The target is a chordate peptidylprolyl isomerase.

Target sequence: MKPHVLVPLAALMSVCLAGEQKVQIGIKKRAETCPIKSKKGDTLHMHYTGKLEDGTEFDSSIPRGDPFVFTLGSGQVIRGWDQGLLGMCEKEKRKLVIPPELGYGERGAGNKIPGGATLIFEVELIKIVRKEEL

Starting minibinder sequence: PSDEEAIEAAEELIEYIEDLIKNRKLSDSQRRQLKHLYNQAVSRYVLWPKSKLYDAVMRLREKVEEVLAQ

Computed backbone of the complex, before any changes:
Amino acid sequence: MKPHVLVPLAALMSVCLAGEQKVQIGIKKRAETCPIKSKKGDTLHMHYTGKLEDGTEFDSSIPRGDPFVFTLGSGQVIRGWDQGLLGMCEKEKRKLVIPPELGYGERGAGNKIPGGATLIFEVELIKIVRKEEL
Amino acid sequence: PSDEEAIEAAEELIEYIEDLIKNRKLSDSQRRQLKHLYNQAVSRYVLWPKSKLYDAVMRLREKVEEVLAQ
């Protein structure tokens, strides 16, 4: 039961060093300004496109024109999202490479995500809604 | 509920909202709200952990019924 998962070459050391799976995060577009960065507990409005490693798109919020809304760091989304979307600025775009352990594991999800799938998301943070402390 | 029950509930909700939008007489406000709830249901089906999906689907279903009662 050893996690000898073949990930992108850049990620092989991560599997060996910690035994902990992590999302690979690429910045696709930096925000022009960043007055606040996303943190645990924020409600995020997020556009995304999700693909399998072979390029097959399994979903996108873009054609629906309605960003997905969820609370970050609360377990409302797959773990790769809760991990990969911390510290993100509004208007920032990221590429997330999510190993199956941080996605849907060996069981997959429905008809579109097979078991053992690595997930590739391109995401855009549209809006952060944060509760006031005062 | 099991993972399969949660997936089925999500798929049923998505189909239900599609039917409402296509076949029911709705105000403009109700139509906009139902389209939003449809989009959230699809995204939850894709992005929610299966262990939490059933409750998330049930909460969306409650919101659908609230919109219909307007």

All structures and changes in binding are computed predictions, and none has been confirmed by measurement.

## Variant 1: Lys50Arg

Binder Lys50, in helix 3, hydrogen-bonds to the backbone of target Gly108. The binder bearing Lys50Arg is predicted to bind about as well as the starting design, which remains the template, the best design so far. Arginine keeps the charge but only grazes target Ala109, suggesting that the lost bond contributes little.

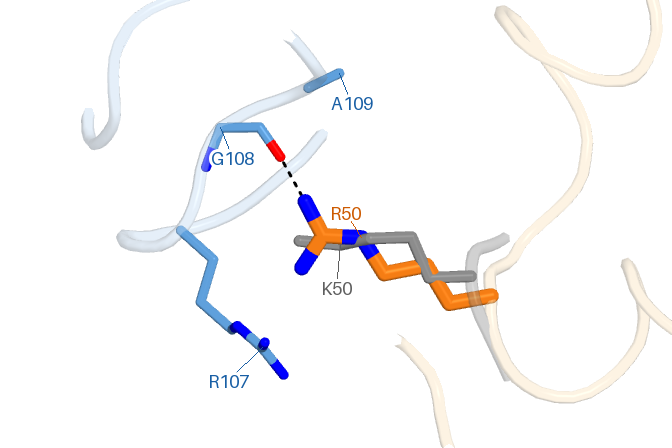
Lys50Arg near target Arg107, Gly108 and Ala109, with the old side chain gray, the new one orange and target residues blue. Each close-up shows one of several predicted models, with close polar atoms joined by dashes; some don't hold up in repeat predictions, and the text doesn't count them.

## Variant 2: Lys35Val and Asn39Tyr

In binder helix 2, Lys35 brushes target Asp66, while Asn39 hydrogen-bonds to it and rests against target Arg64. Modelling the pair suggests far poorer binding. No reliable bound arrangement emerges; tyrosine may be too bulky here, but the two effects cannot be separated.

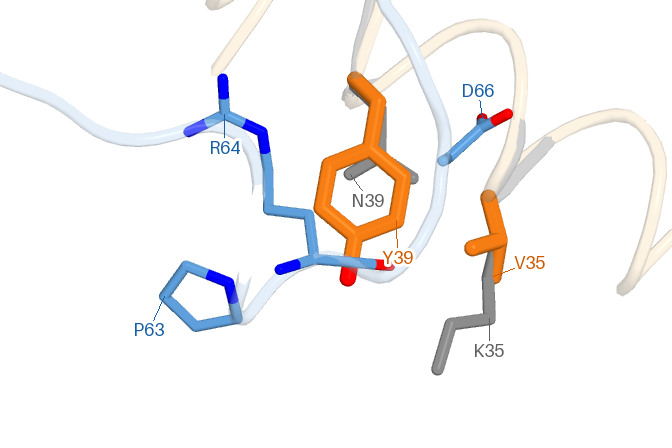
Lys35Val and Asn39Tyr overlaid on the template's pose, with target Pro63, Arg64 and Asp66.

## Variant 3: Leu47Asn

Binder Leu47, ending helix 2, sits among target Tyr48, Phe68, Trp81 and Phe121, and its backbone hydrogen-bonds to target Ile78 and Tyr104. Predicted binding of Leu47Asn is severely impaired. The binder cannot be placed with confidence, probably because a polar amide is a poor match for this aromatic pocket.

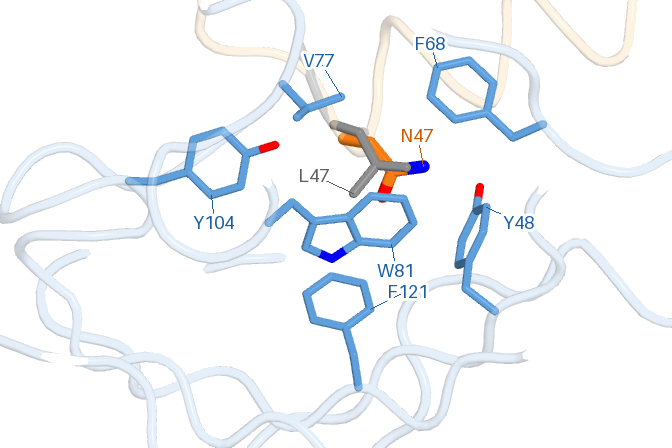
Leu47Asn overlaid on the template's pose, with target Tyr48, Phe68, Trp81 and Phe121.

## Variant 4: Arg44Gln

Binder Arg44, in helix 2, lies against target Phe68. In the calculation, Arg44Gln appears roughly neutral. Glutamine keeps that contact, so the charge seems dispensable, although hydrogen bonds from binder Gln40 to target Pro67 and binder Leu47 to target Tyr104 are lost.

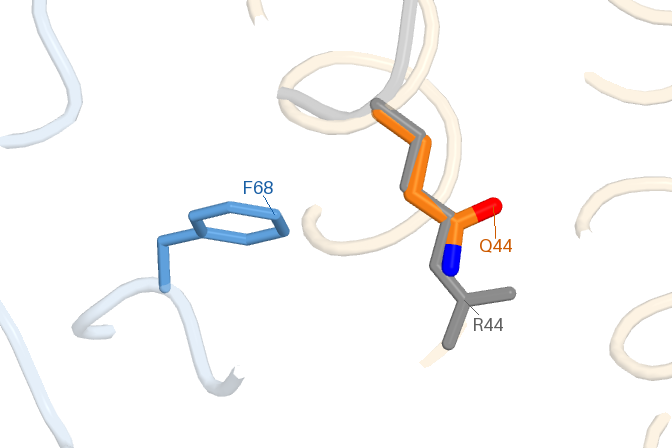
Arg44Gln beside target Phe68.

## Variant 5: Arg44Ile and Leu47Arg

Binder Arg44 touches target Phe68, and binder Leu47 fills the adjoining aromatic pocket. These substitutions are predicted to render the binder far less potent at binding. Its placement is uncertain. Burying a charge at position 47 is a likely cause, though Arg44Ile may contribute.

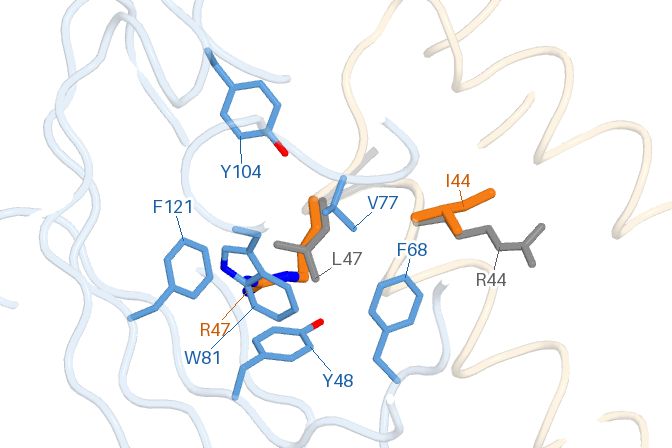
Arg44Ile and Leu47Arg overlaid on the template's pose, with target Tyr48, Phe68, Trp81 and Phe121.

## Variant 6: Ser43Pro and Tyr45Phe

In binder helix 2, Ser43 hydrogen-bonds to target Tyr48 and Arg64, while Tyr45 skims target Gly110 and Asn111. Against the template, this variant's computed binding is judged worse. No dependable complex results. Proline removes the bonding hydroxyl and may distort the helix, but its effect is not isolated.

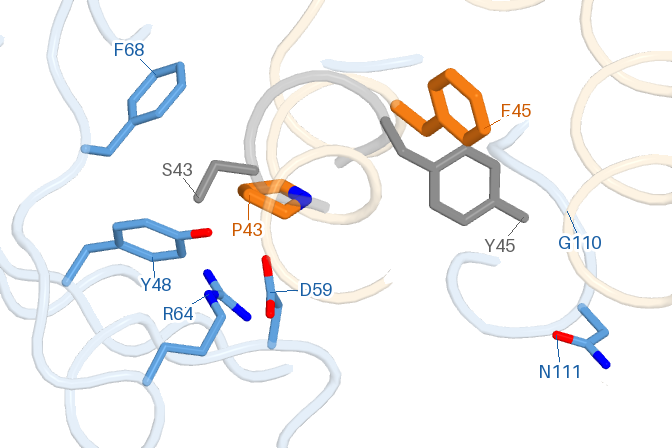
Ser43Pro and Tyr45Phe with target Tyr48, Arg64, Gly110 and Asn111.

## Variant 7: Asn39Ser and Lys50Arg

Binder Asn39 contacts target Arg64 and Asp66, and binder Lys50 bonds to target Gly108. The binder bearing both substitutions is predicted to bind better and becomes the template.

Ser39 hydrogen-bonds to target Arg64 and the Asp66 backbone, and binder Tyr38 now meets Arg64. Arg50 keeps the Gly108 bond but lies against the like-charged target Arg107. Because Lys50Arg alone is neutral, the compact serine probably supplies the gain.

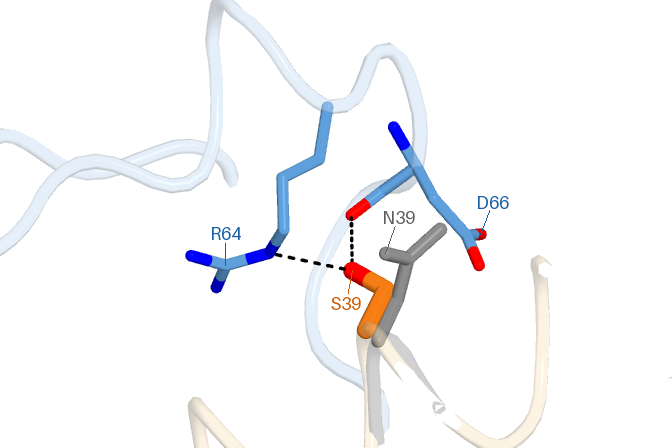
Asn39Ser with target Arg64 and Asp66.

## Variant 8: Lys52Tyr

Binder Lys52, in helix 3, hydrogen-bonds to the backbone of target Ser74 and Gly75. Modelling Lys52Tyr suggests poorer binding. Tyrosine scarcely reaches Gly75, and binder Gln40 loses contacts with target Phe68 and Val69. New contacts from binder Tyr45 to target Asn111 and Lys112 apparently cannot compensate.

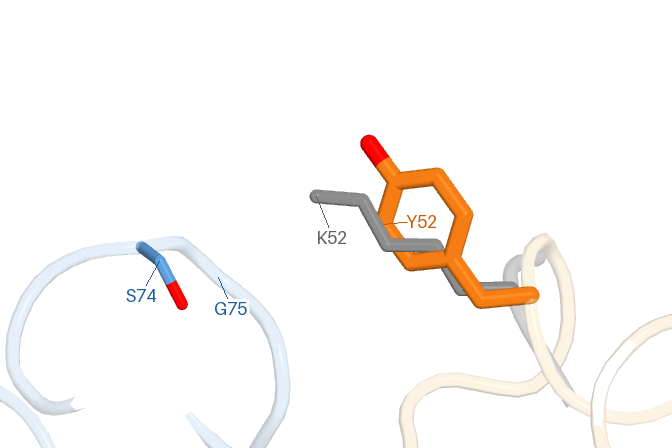
Lys52Tyr with target Ser74 and Gly75.

## Variant 9: His36Arg

Binder His36, in helix 2, rests on target Asp66 and hydrogen-bonds to it. Predicted binding of His36Arg is impaired. Despite its complementary charge, arginine hardly engages Asp66, and binder Gln40 loses its hold on target Pro67, Phe68 and Val69. Fit seems to matter more than charge here.

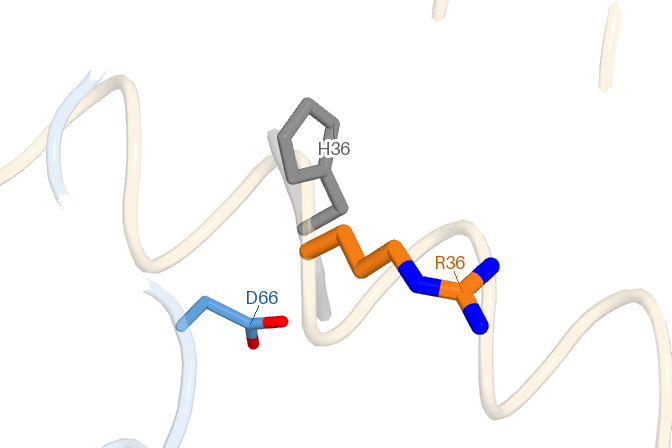
His36Arg beside target Asp66.

## Variant 10: Tyr45Gln

Binder Tyr45 makes only glancing contact with target Tyr104, Gly110 and Asn111. In the calculation, Tyr45Gln appears to boost binding, and it joins the template. Glutamine has no persistent target partner, so the contacts do not explain the gain.

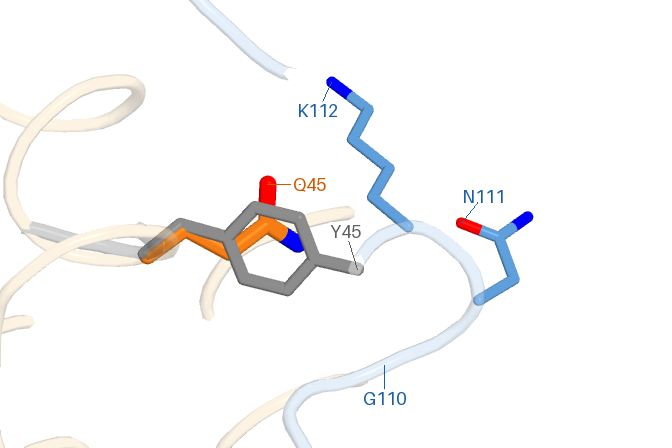
Tyr45Gln near target Gly110, Asn111 and Lys112.

## Variant 11: His36Arg

In the template carrying Gln45, binder His36 still bonds to target Asp66. Here His36Arg is predicted to weaken binding greatly. Arginine again only grazes Asp66, while binder Ser39 loses its bond to that residue's backbone and binder Gln40 its packing against target Val69. Histidine may help seat this stretch of helix.

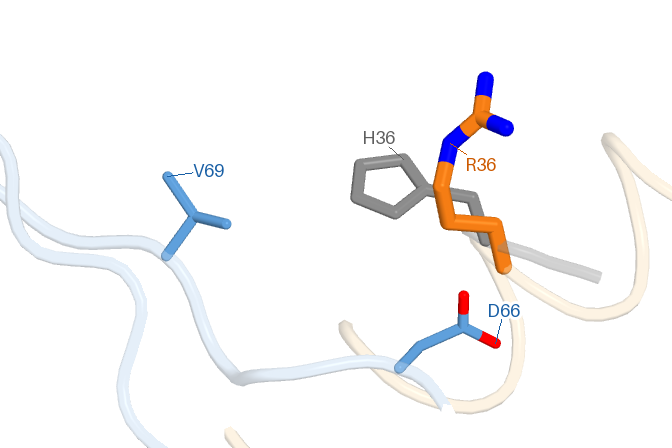
His36Arg with target Asp66 and Val69.

## Variant 12: Tyr38Val

Binder Tyr38, in helix 2, lightly touches target Arg64. Against the template, computed binding of Tyr38Val is judged worse. Valine makes no lasting target contact, hydrogen bonds rearrange elsewhere, and binder Leu47 and Arg50 lose contacts with target Tyr104. The β-branched side chain may unsettle the helix.

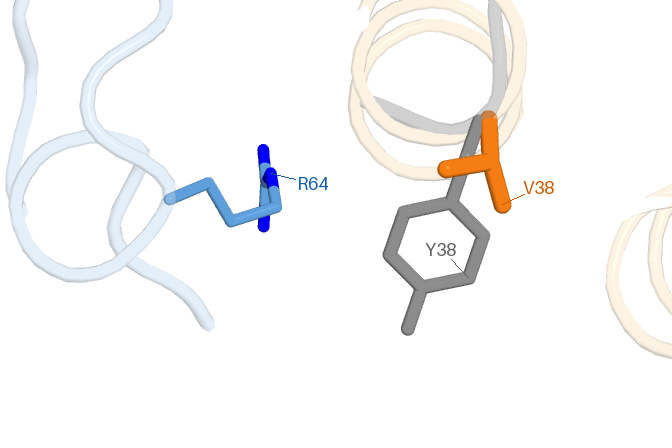
Tyr38Val beside target Arg64.

## Variant 13: Val42Met

Binder Val42, in helix 2, leans on target Arg64. The binder bearing Val42Met is expected to bind about as well as the template, which is retained. Methionine keeps the contact, although binder Arg50 leaves target Tyr104. The site apparently tolerates a longer side chain without rewarding it.

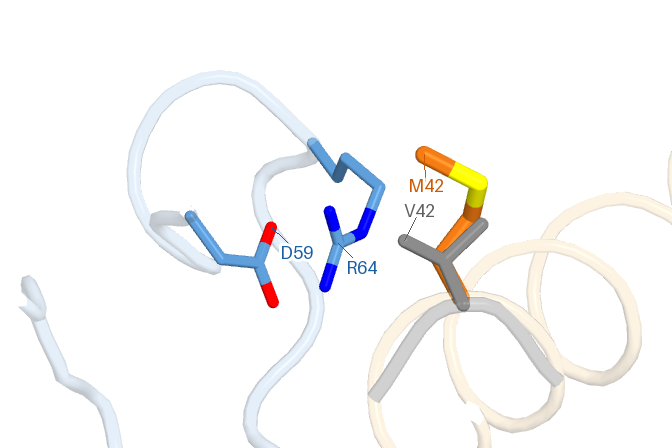
Val42Met with target Asp59 and Arg64.

## Variant 14: Arg50Tyr

Binder Arg50 lies against target Tyr104 in the current template. Modelling Arg50Tyr suggests essentially unchanged binding, and the template stays. Tyrosine contacts target Tyr104, Arg107 and Ala109 and hydrogen-bonds to the Gly108 and Gly110 backbone. These bonds may merely repay the cost of displacing water.

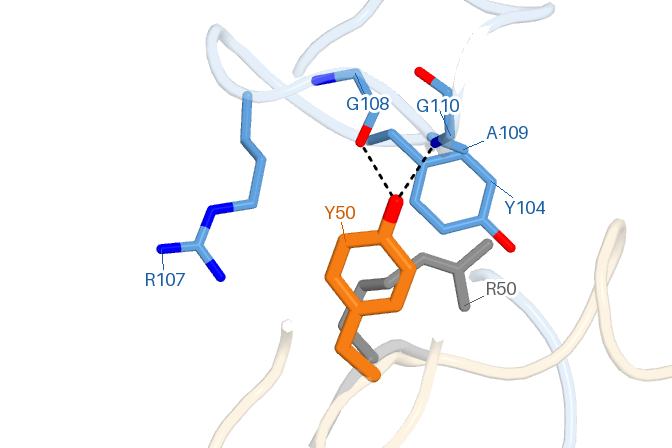
Arg50Tyr with target Tyr104 and Arg107 through Gly110.

## Variant 15: Arg50Leu

Leucine replaces the same binder arginine beside target Tyr104. Predicted binding is greatly improved, and this variant becomes the template. Leu50 keeps the Tyr104 contact, while binder Val46 gains packing against target Lys112 and Ile113. A compact nonpolar residue may let this target loop settle closer than lysine, arginine or tyrosine allows.

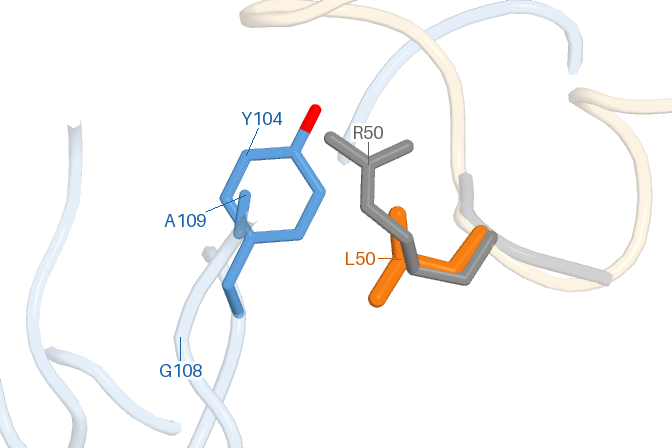
Arg50Leu with target Tyr104, Gly108 and Ala109.

## Variant 16: Lys52Tyr

With Leu50 in place, binder Lys52 still bonds to the backbone of target Ser74 and Gly75. In the calculation, Lys52Tyr appears to compromise binding severely. Tyrosine only brushes Gly75, and binder Val46 parts from target Lys112. As before, a rigid ring seems unable to replace lysine's flexible hydrogen-bond donor.

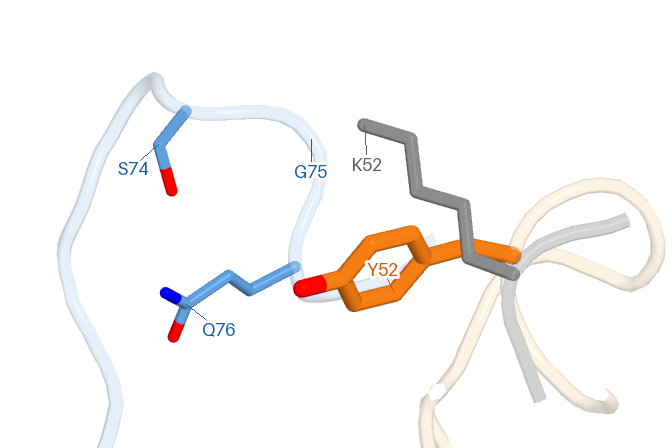
Lys52Tyr with target Ser74, Gly75 and Gln76.

## Variant 17: Val46Lys and Leu47Phe

Binder Val46 nestles against target Phe58, Asp59, Lys112 and Ile113, next to binder Leu47 in the aromatic pocket. Together the substitutions are predicted to render binding far weaker. No trustworthy binding mode is found. A buried lysine, an oversized phenylalanine or both could be responsible.

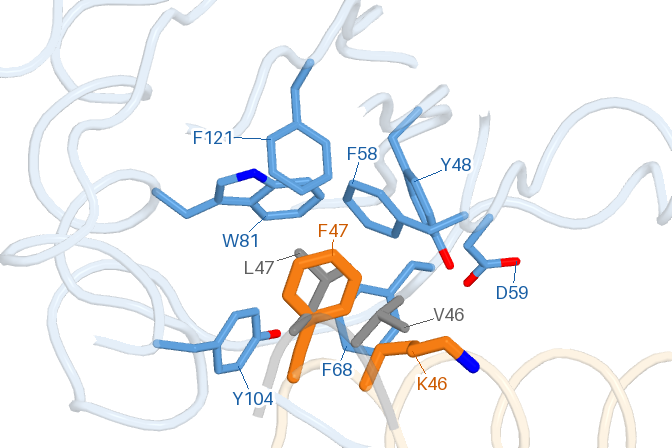
Val46Lys and Leu47Phe with target Tyr48, Phe58, Asp59, Phe68 and Trp81.

## Variant 18: Val46Leu

This substitution enlarges binder Val46, which contacts target Phe58, Asp59, Lys112 and Ile113. Against the template, computed binding is judged far worse. Leucine reaches target Tyr48 but gives up Lys112 and Ile113, and the backbones of binder Leu47 and Trp48 lose their bonds to target Tyr104. The extra bulk probably shifts the helix end in its pocket.

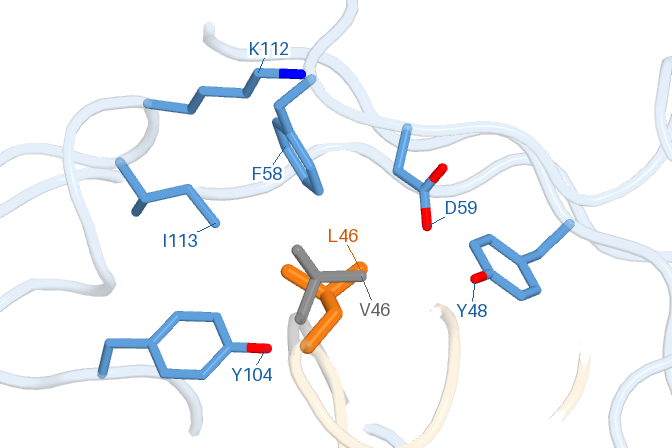
Val46Leu with target Tyr48, Phe58, Asp59, Tyr104, Lys112 and Ile113.

## Best design and target preferences

The best design is variant 15, which carries Asn39Ser, Tyr45Gln and Lys50Leu relative to the start and is predicted to bind far better.

Final sequence: PSDEEAIEAAEELIEYIEDLIKNRKLSDSQRRQLKHLYSQAVSRQVLWPLSKLYDAVMRLREKVEEVLAQ

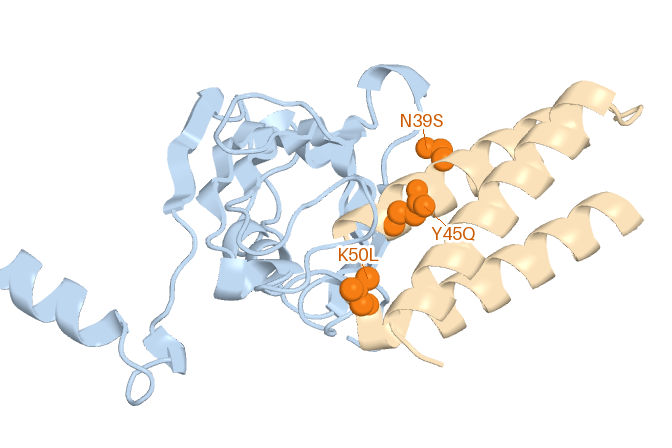
The final complex, with the target pale blue, the binder pale orange and side chains that differ from the start as orange spheres.

The predictions favor a closely fitted aliphatic core on the binder: Leu47 in the aromatic pocket, the small Val46 beside it, and Leu50 against target Tyr104. Around this core they favor hydrogen bonds from binder His36, Ser39 and Ser43 to the target's Tyr48, Arg64 and Asp66 patch, and from binder Gln40 and Lys52 to the target backbone. Tyrosine is preferred to valine at binder position 38 and glutamine to tyrosine at 45, while Met42 and Gln44 are tolerated.

The predictions disfavor a polar residue at binder position 47, leucine at 46, arginine at 36 and tyrosine at 52. Charge at 46 or 47, phenylalanine at 47, tyrosine at 39 and proline at 43 also look unfavorable, although that evidence comes only from paired substitutions.